# Reading the interface of a minibinder for a lipopolysaccharide-assembly protein

Target, from Candidatus Amoebophilus: MNKYFYTSIILVALILEGCFMYSFSGSSLSKEAKTFSIQEFQSNVALGPSDLAEQLTQKLRAEIIQKTGLKEVFSNGDIQFEGTITEFKYTPIAPRSSDTGDVSSRDQLSITVQVNYSNAYDKDFEFNKKSFTQTTDIDTSADRIAEEPGMVEDVLKKLIKDIFNASIANW

Starting binder: MEQILELLRQMMRELRTMEKNYPRNQKEVEEYVATLPSPAERERVRKLAKQRQQERMQRMMRRYQRKFQQLL

Predicted complex (target, then binder):
Amino acid sequence: MNKYFYTSIILVALILEGCFMYSFSGSSLSKEAKTFSIQEFQSNVALGPSDLAEQLTQKLRAEIIQKTGLKEVFSNGDIQFEGTITEFKYTPIAPRSSDTGDVSSRDQLSITVQVNYSNAYDKDFEFNKKSFTQTTDIDTSADRIAEEPGMVEDVLKKLIKDIFNASIANW
Amino acid sequence: MEQILELLRQMMRELRTMEKNYPRNQKEVEEYVATLPSPAERERVRKLAKQRQQERMQRMMRRYQRKFQQLL
């Protein structure tokens, strides 16, 4: 068995896998859109990390580049995103979940983003001030500040998927 | 030019929005703080929220500084 041969094939497959995914995603979208632009998201929240909007912007940018092959331009791309983070909030979850520690209560972190999306070649799927909300749970006894980076990462991943599915991948 | 004036208008709009929302945000901080059990933790979170608000302002200013530098 030639391990070096399999290693080379695996490495090539990993590289081609990225290109294949981009081509597949791109062909399910408008074939005429070639560029995108993202205005940095604004933050309008009382709580949460100070770089939350920057994290969201960078993750959305990375998702678009990774999944679509669109080229980023500074402004006036064929596809444009902008938005504002409007909610970063903890709320209690009812402690009646008897299968998970019985009397231990849980809290839920909720992040909401309002997004504007325009597409020069597909006006039917544009949206303005569409709200996207995602959540993650935490044990009430946990240190919320210490757990915040992990919770934010989890919620932002979910938000990015929702935004992408509602705009670029909505078919 | 027009691009510089539009960028200034955008910056002033964002600043005005932050200023308008500040009372609401302070109320939300105090509501969240009220859910915490100890006075020490309440004070820690108030201090952190104040620091993070200052950092958000600084990040906004740096964002516009970069945008102005790209035009000039």

The site centres on a target loop running from E40 to D51, flanked by Q39, E54, F74, Y90 and a stretch from D143 to E148. The 72-residue binder meets it with two helices. Nothing here has been made or tested: structures and outcomes alike are computed.

Each mutant is compared with the reference, the best design so far. Residues belong to the binder unless marked as the target's.

## Helix 1 and the loop around target N44

Problem: What is the expected effect of Q10R, T17N and Q26L on binding?

Solution: They are expected to enhance it, and this mutant becomes the reference. None of these helix 1 positions had a steady contact. Now R10 lies against target Q39 and F74, hydrogen bonding to the latter's backbone, while N17 hydrogen bonds to target Q42 and N44. L26 makes no contact. The new polar pairings plausibly help, though neither is isolated.

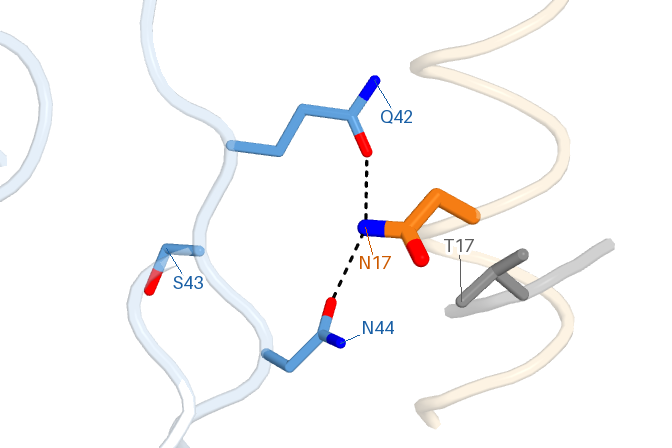
T17N beside target Q42, S43 and N44, with the old side chain gray, the new one orange and the target's residues blue. Here and below, any dashes link polar atoms that lie close in one sampled model; the text follows the consensus of the predictions, so the two can differ.

Problem: Predict the consequence of R13Y, E28R and R63P for target engagement.

Solution: Probably much weaker engagement. Y13 loses arginine's hydrogen bond to target Q39 and salt bridge to target E82, and R28 only grazes target A46. P63 gives up a salt bridge to target E54 and may also distort helix 2.

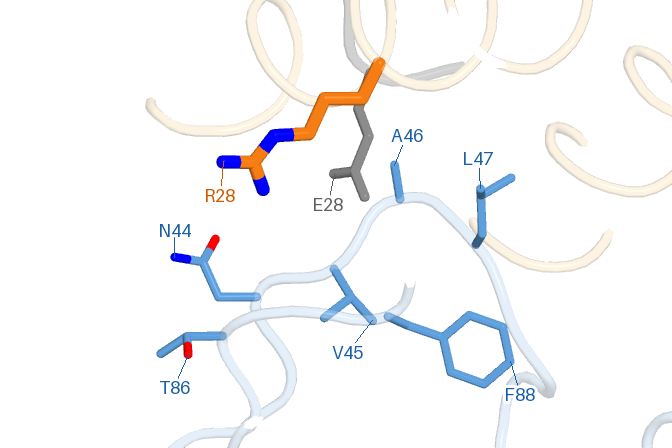
E28R with target N44 to L47, T86 and F88.

Problem: If N25Q and K50A were the only differences from the reference, would binding remain the same?

Solution: No, it is predicted to decrease. The longer Q25 gains a hydrogen bond to target N44, but N17 loses its own, so the two amides may compete. Position 50 has no steady contact either way.

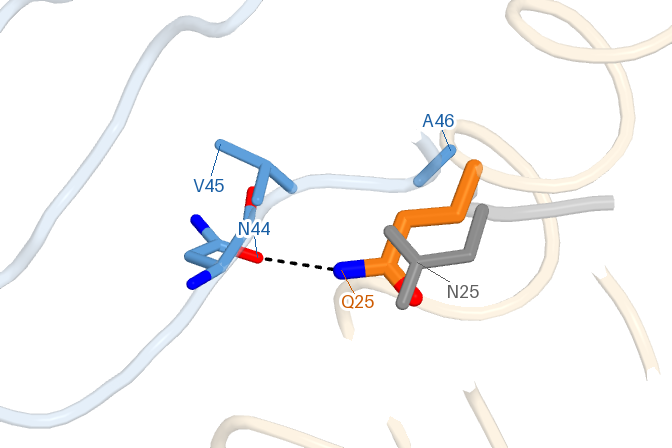
N25Q with target N44, V45 and A46.

Problem: Do R13K and T35R reduce affinity?

Solution: Yes, modelled affinity seems to decrease. Lysine keeps the charge at 13 yet loses both target Q39 and E82, suggesting that arginine's reach and forked tip matter. R35, like T35, finds no lasting partner.

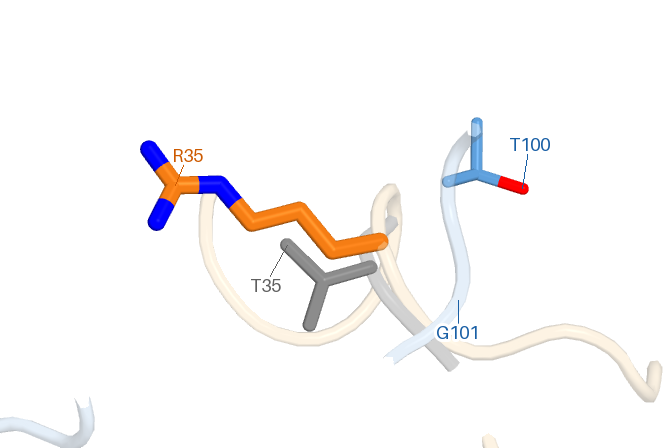
T35R near target T100 and G101.

## Helix 2 and the surface around target F74

Problem: What should we expect from E6N, R44G and R52Q?

Solution: Expect greatly diminished binding. Helix 2 loses two salt bridges, R44 to target D143 and R52 to target E148, although Q52 still hydrogen bonds to the backbone of target G48. N6 also leaves target F74. Removing two positive charges opposite acidic residues is the likely cost.

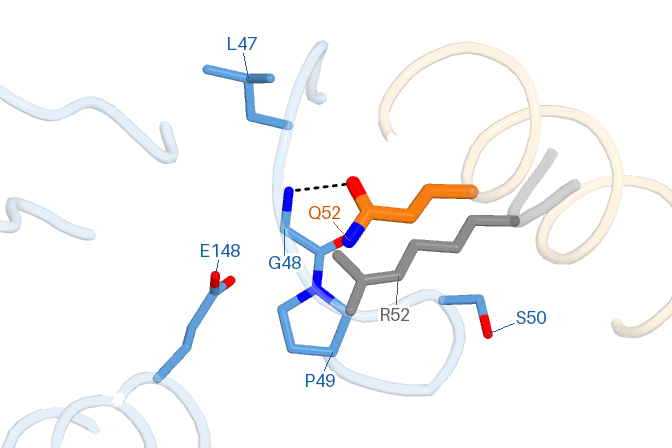
R52Q with target L47 to S50 and E148.

Problem: How do E6M and R59Y affect engagement?

Solution: It is predicted to be far weaker. Y59 still rests on target S50 and D51, but a neutral ring cannot replace the salt bridge to target E54. M6 loses touch with target F74, so the blame may be shared.

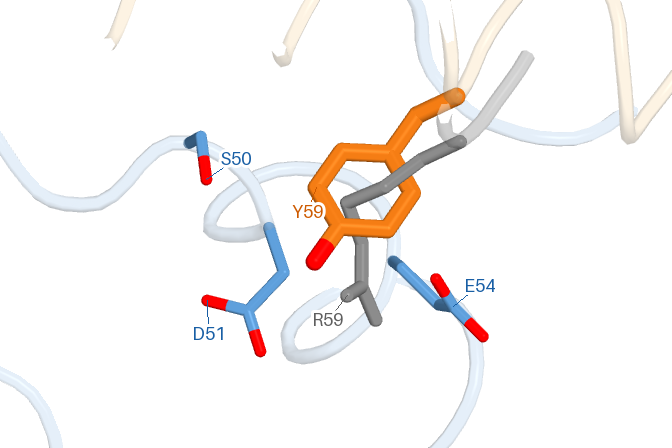
R59Y with target S50, D51 and E54.

Problem: With only L7A and K67L, would binding stay the same?

Solution: No, it is predicted to increase, and both join the reference. A7 largely withdraws from target F74, while L67 reaches that ring from helix 2, as K67 did not. Leucine suits an aromatic surface, and the smaller alanine may leave it room.

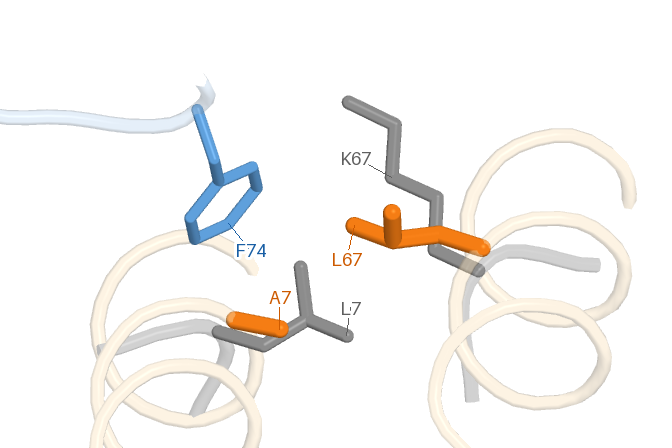
L7A and K67L around target F74.

Problem: Do R52T and R56T lower affinity?

Solution: Yes, computed affinity falls sharply. Both arginines hydrogen bonded to the backbone of target G48, and R52 also paired with target E148. The threonines, apparently too short, keep only some contact with target S50.

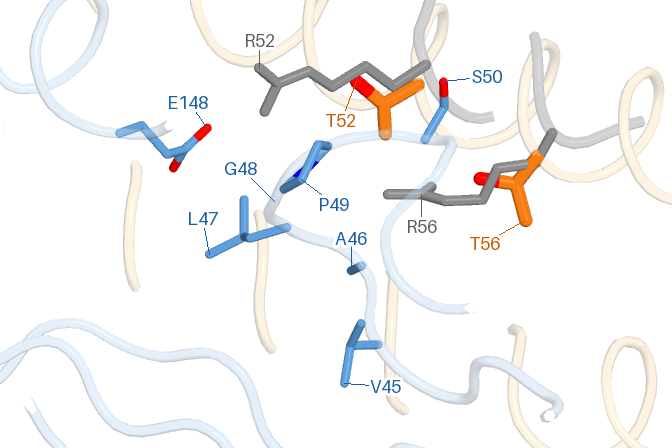
R52T and R56T with target V45 to S50 and E148.

## The loop from target A46 to S50

Problem: In brief, what do E6M, N25V and V29Q do to binding?

Solution: They are expected to have little effect, so the reference stands. M6 trades target F74 for S75, V25 still touches target A46, and Q29 hydrogen bonds to that alanine's backbone. R10, however, leaves target F74. Tolerance of E6M here points to R59Y as the costlier half of the earlier pair.

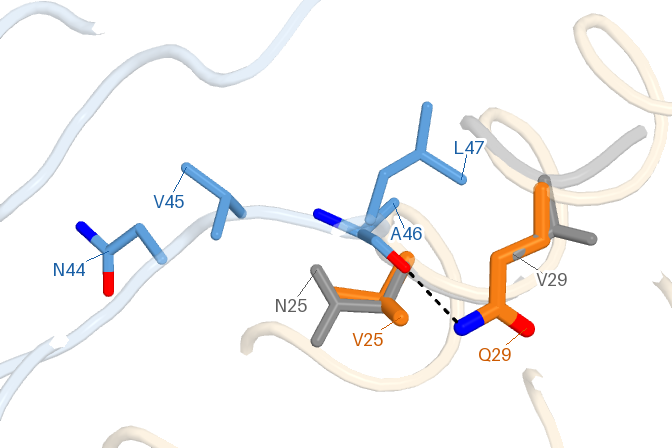
N25V and V29Q with target N44 to L47.

Problem: Predict engagement after E28R and R52A.

Solution: Probably far weaker. R28 loses glutamate's hydrogen bond to the backbone of target A46. A52, a mere methyl group, supplies neither the hydrogen bond to target G48 nor the salt bridge to target E148.

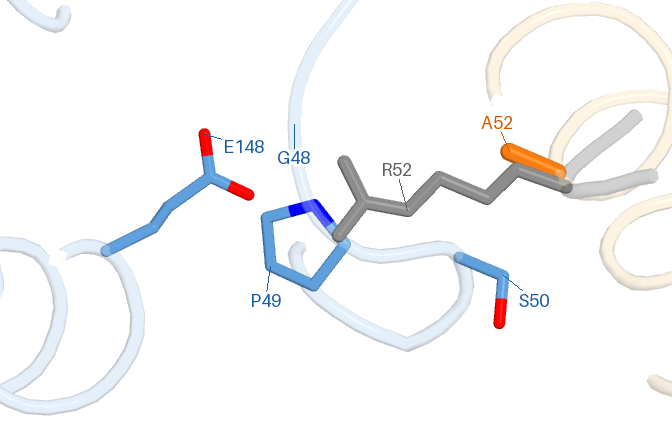
R52A with target G48, P49, S50 and E148.

Problem: Would Q3I and R52F leave binding unchanged?

Solution: No, the prediction is a large decrease. I3 touches target F74 just as Q3 did, which directs suspicion to position 52. Phenylalanine lies against target G48 but loses arginine's hydrogen bond and salt bridge, so bulk alone seems insufficient.

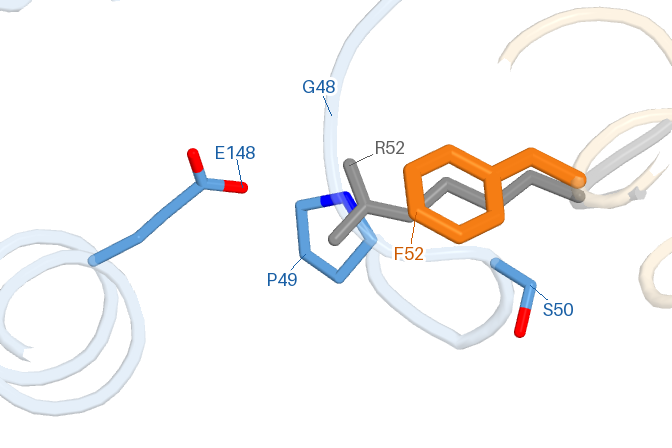
R52F with target G48, P49, S50 and E148.

Problem: Do R24K, E28F and L67A cost affinity?

Solution: Yes, predicted affinity drops steeply. K24 loses a faint contact with target N44, F28 exchanges the hydrogen bond to target A46 for contact with target L47, and A67 lets go of target F74. R52 also loses its bond to target G48, so no single cause stands out.

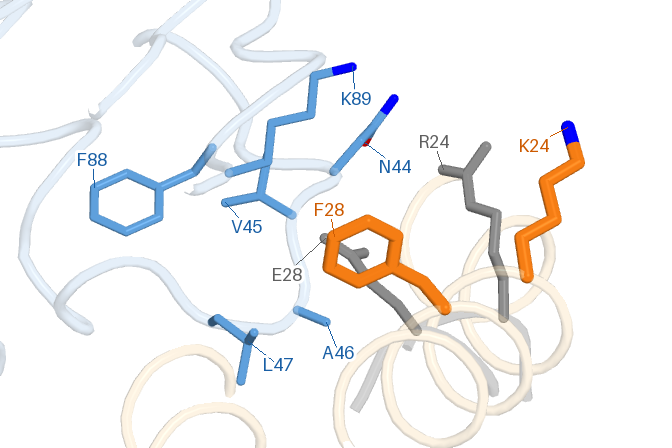
E28F and R24K with target N44 to L47, F88 and K89.

Problem: What effect do you expect from N25R and Y32F?

Solution: Binding is expected to diminish greatly. F32 stays against target L47 and Y90 but, lacking the hydroxyl, no longer hydrogen bonds to target R144. R25 reaches the backbone of target S43, while N17 and N21 lose close contacts along that loop. Either the missing hydroxyl or crowding by arginine could be responsible.

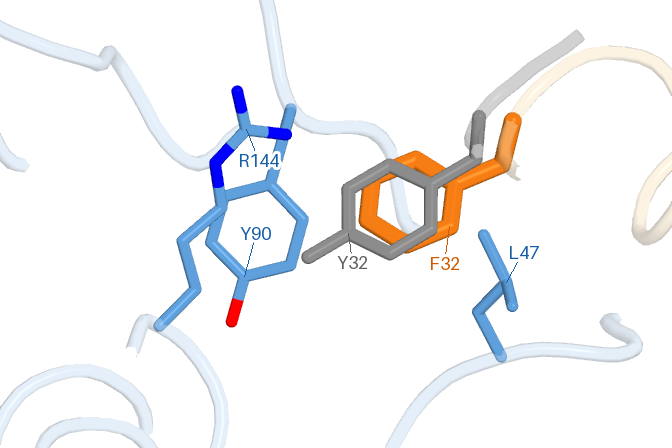
Y32F with target L47, Y90 and R144.

## Target Q39, F74 and S50

Problem: What follows for engagement from R10D and L48A?

Solution: Probably a major weakening. The short, acidic D10 loses target F74 and scarcely reaches target Q39, and Q3 and E6 also leave that ring. On helix 2, A48 gives up most of leucine's hydrophobic contact with target I145.

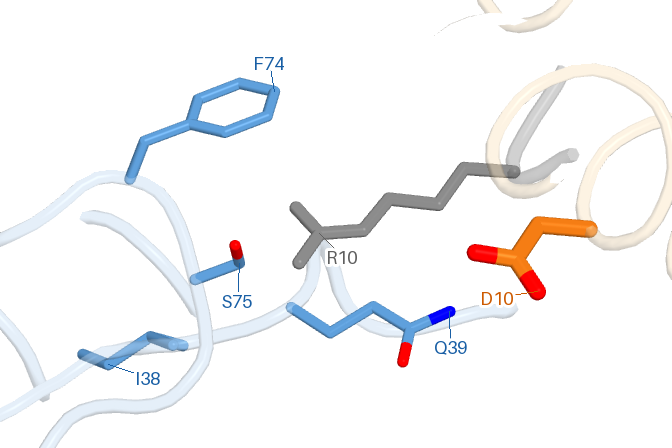
R10D with target I38, Q39, F74 and S75.

Problem: If only Q3E and R10Q differed, would binding remain the same?

Solution: Yes, about the same in the model, and the reference is kept. E3 still touches target F74, while Q10 loses it but holds target Q39. Arginine thus seems dispensable here, suggesting that the preceding loss comes from aspartate itself, from L48A, or from both.

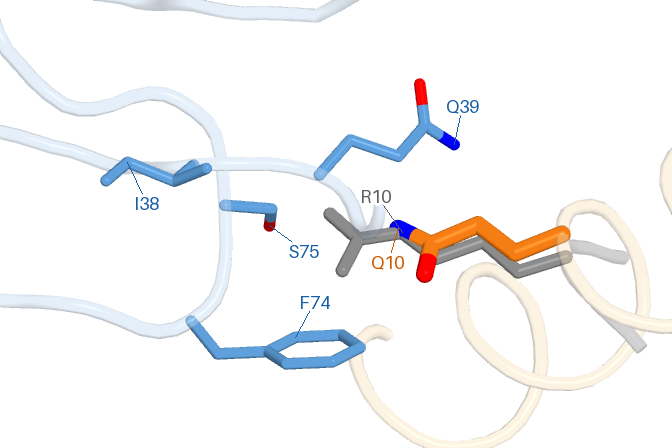
R10Q with target I38, Q39, F74 and S75.

Problem: Do M1S and E55D reduce affinity?

Solution: No, predicted affinity seems to increase, and both enter the reference. Position 1 has no steady contact, the shorter D55 loses a hydrogen bond to target S50, and E41 now sits near the like-charged target D143. The contacts do not explain this gain.

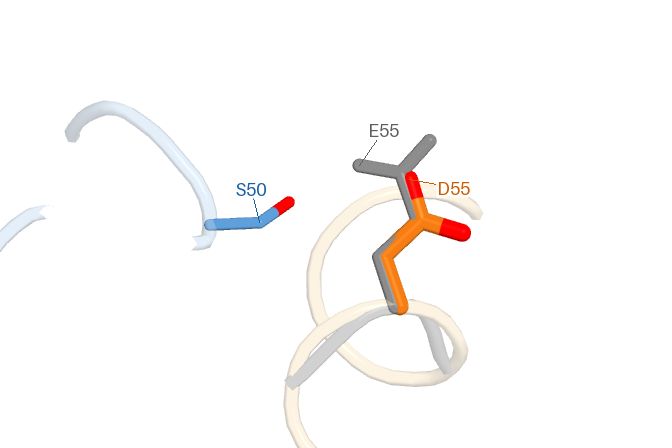
E55D beside target S50.

## The whole interface

The best design carries M1S, L7A, Q10R, T17N, Q26L, E55D and K67L. It is predicted to bind far better than the start, with a confidently modelled interface.

Final binder: SEQILEALRRMMRELRNMEKNYPRNLKEVEEYVATLPSPAERERVRKLAKQRQQDRMQRMMRRYQRLFQQLL

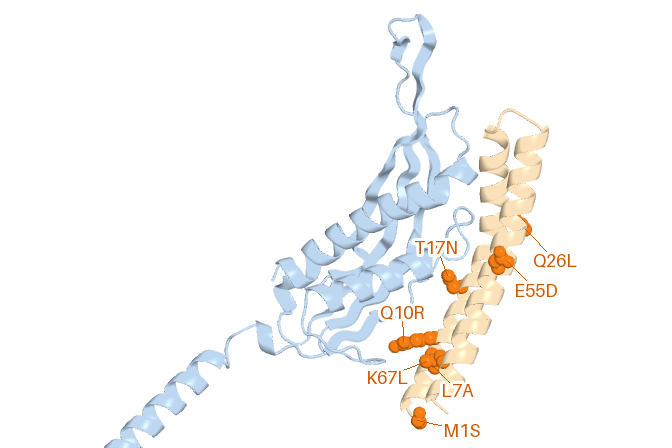
The final complex, with the target pale blue, the binder pale orange and the side chains that differ from the start as orange spheres.

So what does this target want? With every substitution made in company, the answer is an inference. The predictions favor long, positive side chains on helix 2, facing the target's acidic residues and loop backbone. The clearest case is R52, which engages target G48 and E148, supported by R44, R56, R59 and R63. They also favor hydrophobic cover: L48 on target I145, L67 on target F74, and Y32 on target L47 and Y90, with its hydroxyl bonded to target R144.

On helix 1, they favor R13 near target Q39, N17 between target Q42 and N44, E28 beside target A46, and a compact asparagine or valine at 25. Position 10 accepts arginine or glutamine. They argue against aspartate at 10, proline at 63, longer side chains at 25, and trading the interface arginines of helix 2 for short or aromatic residues.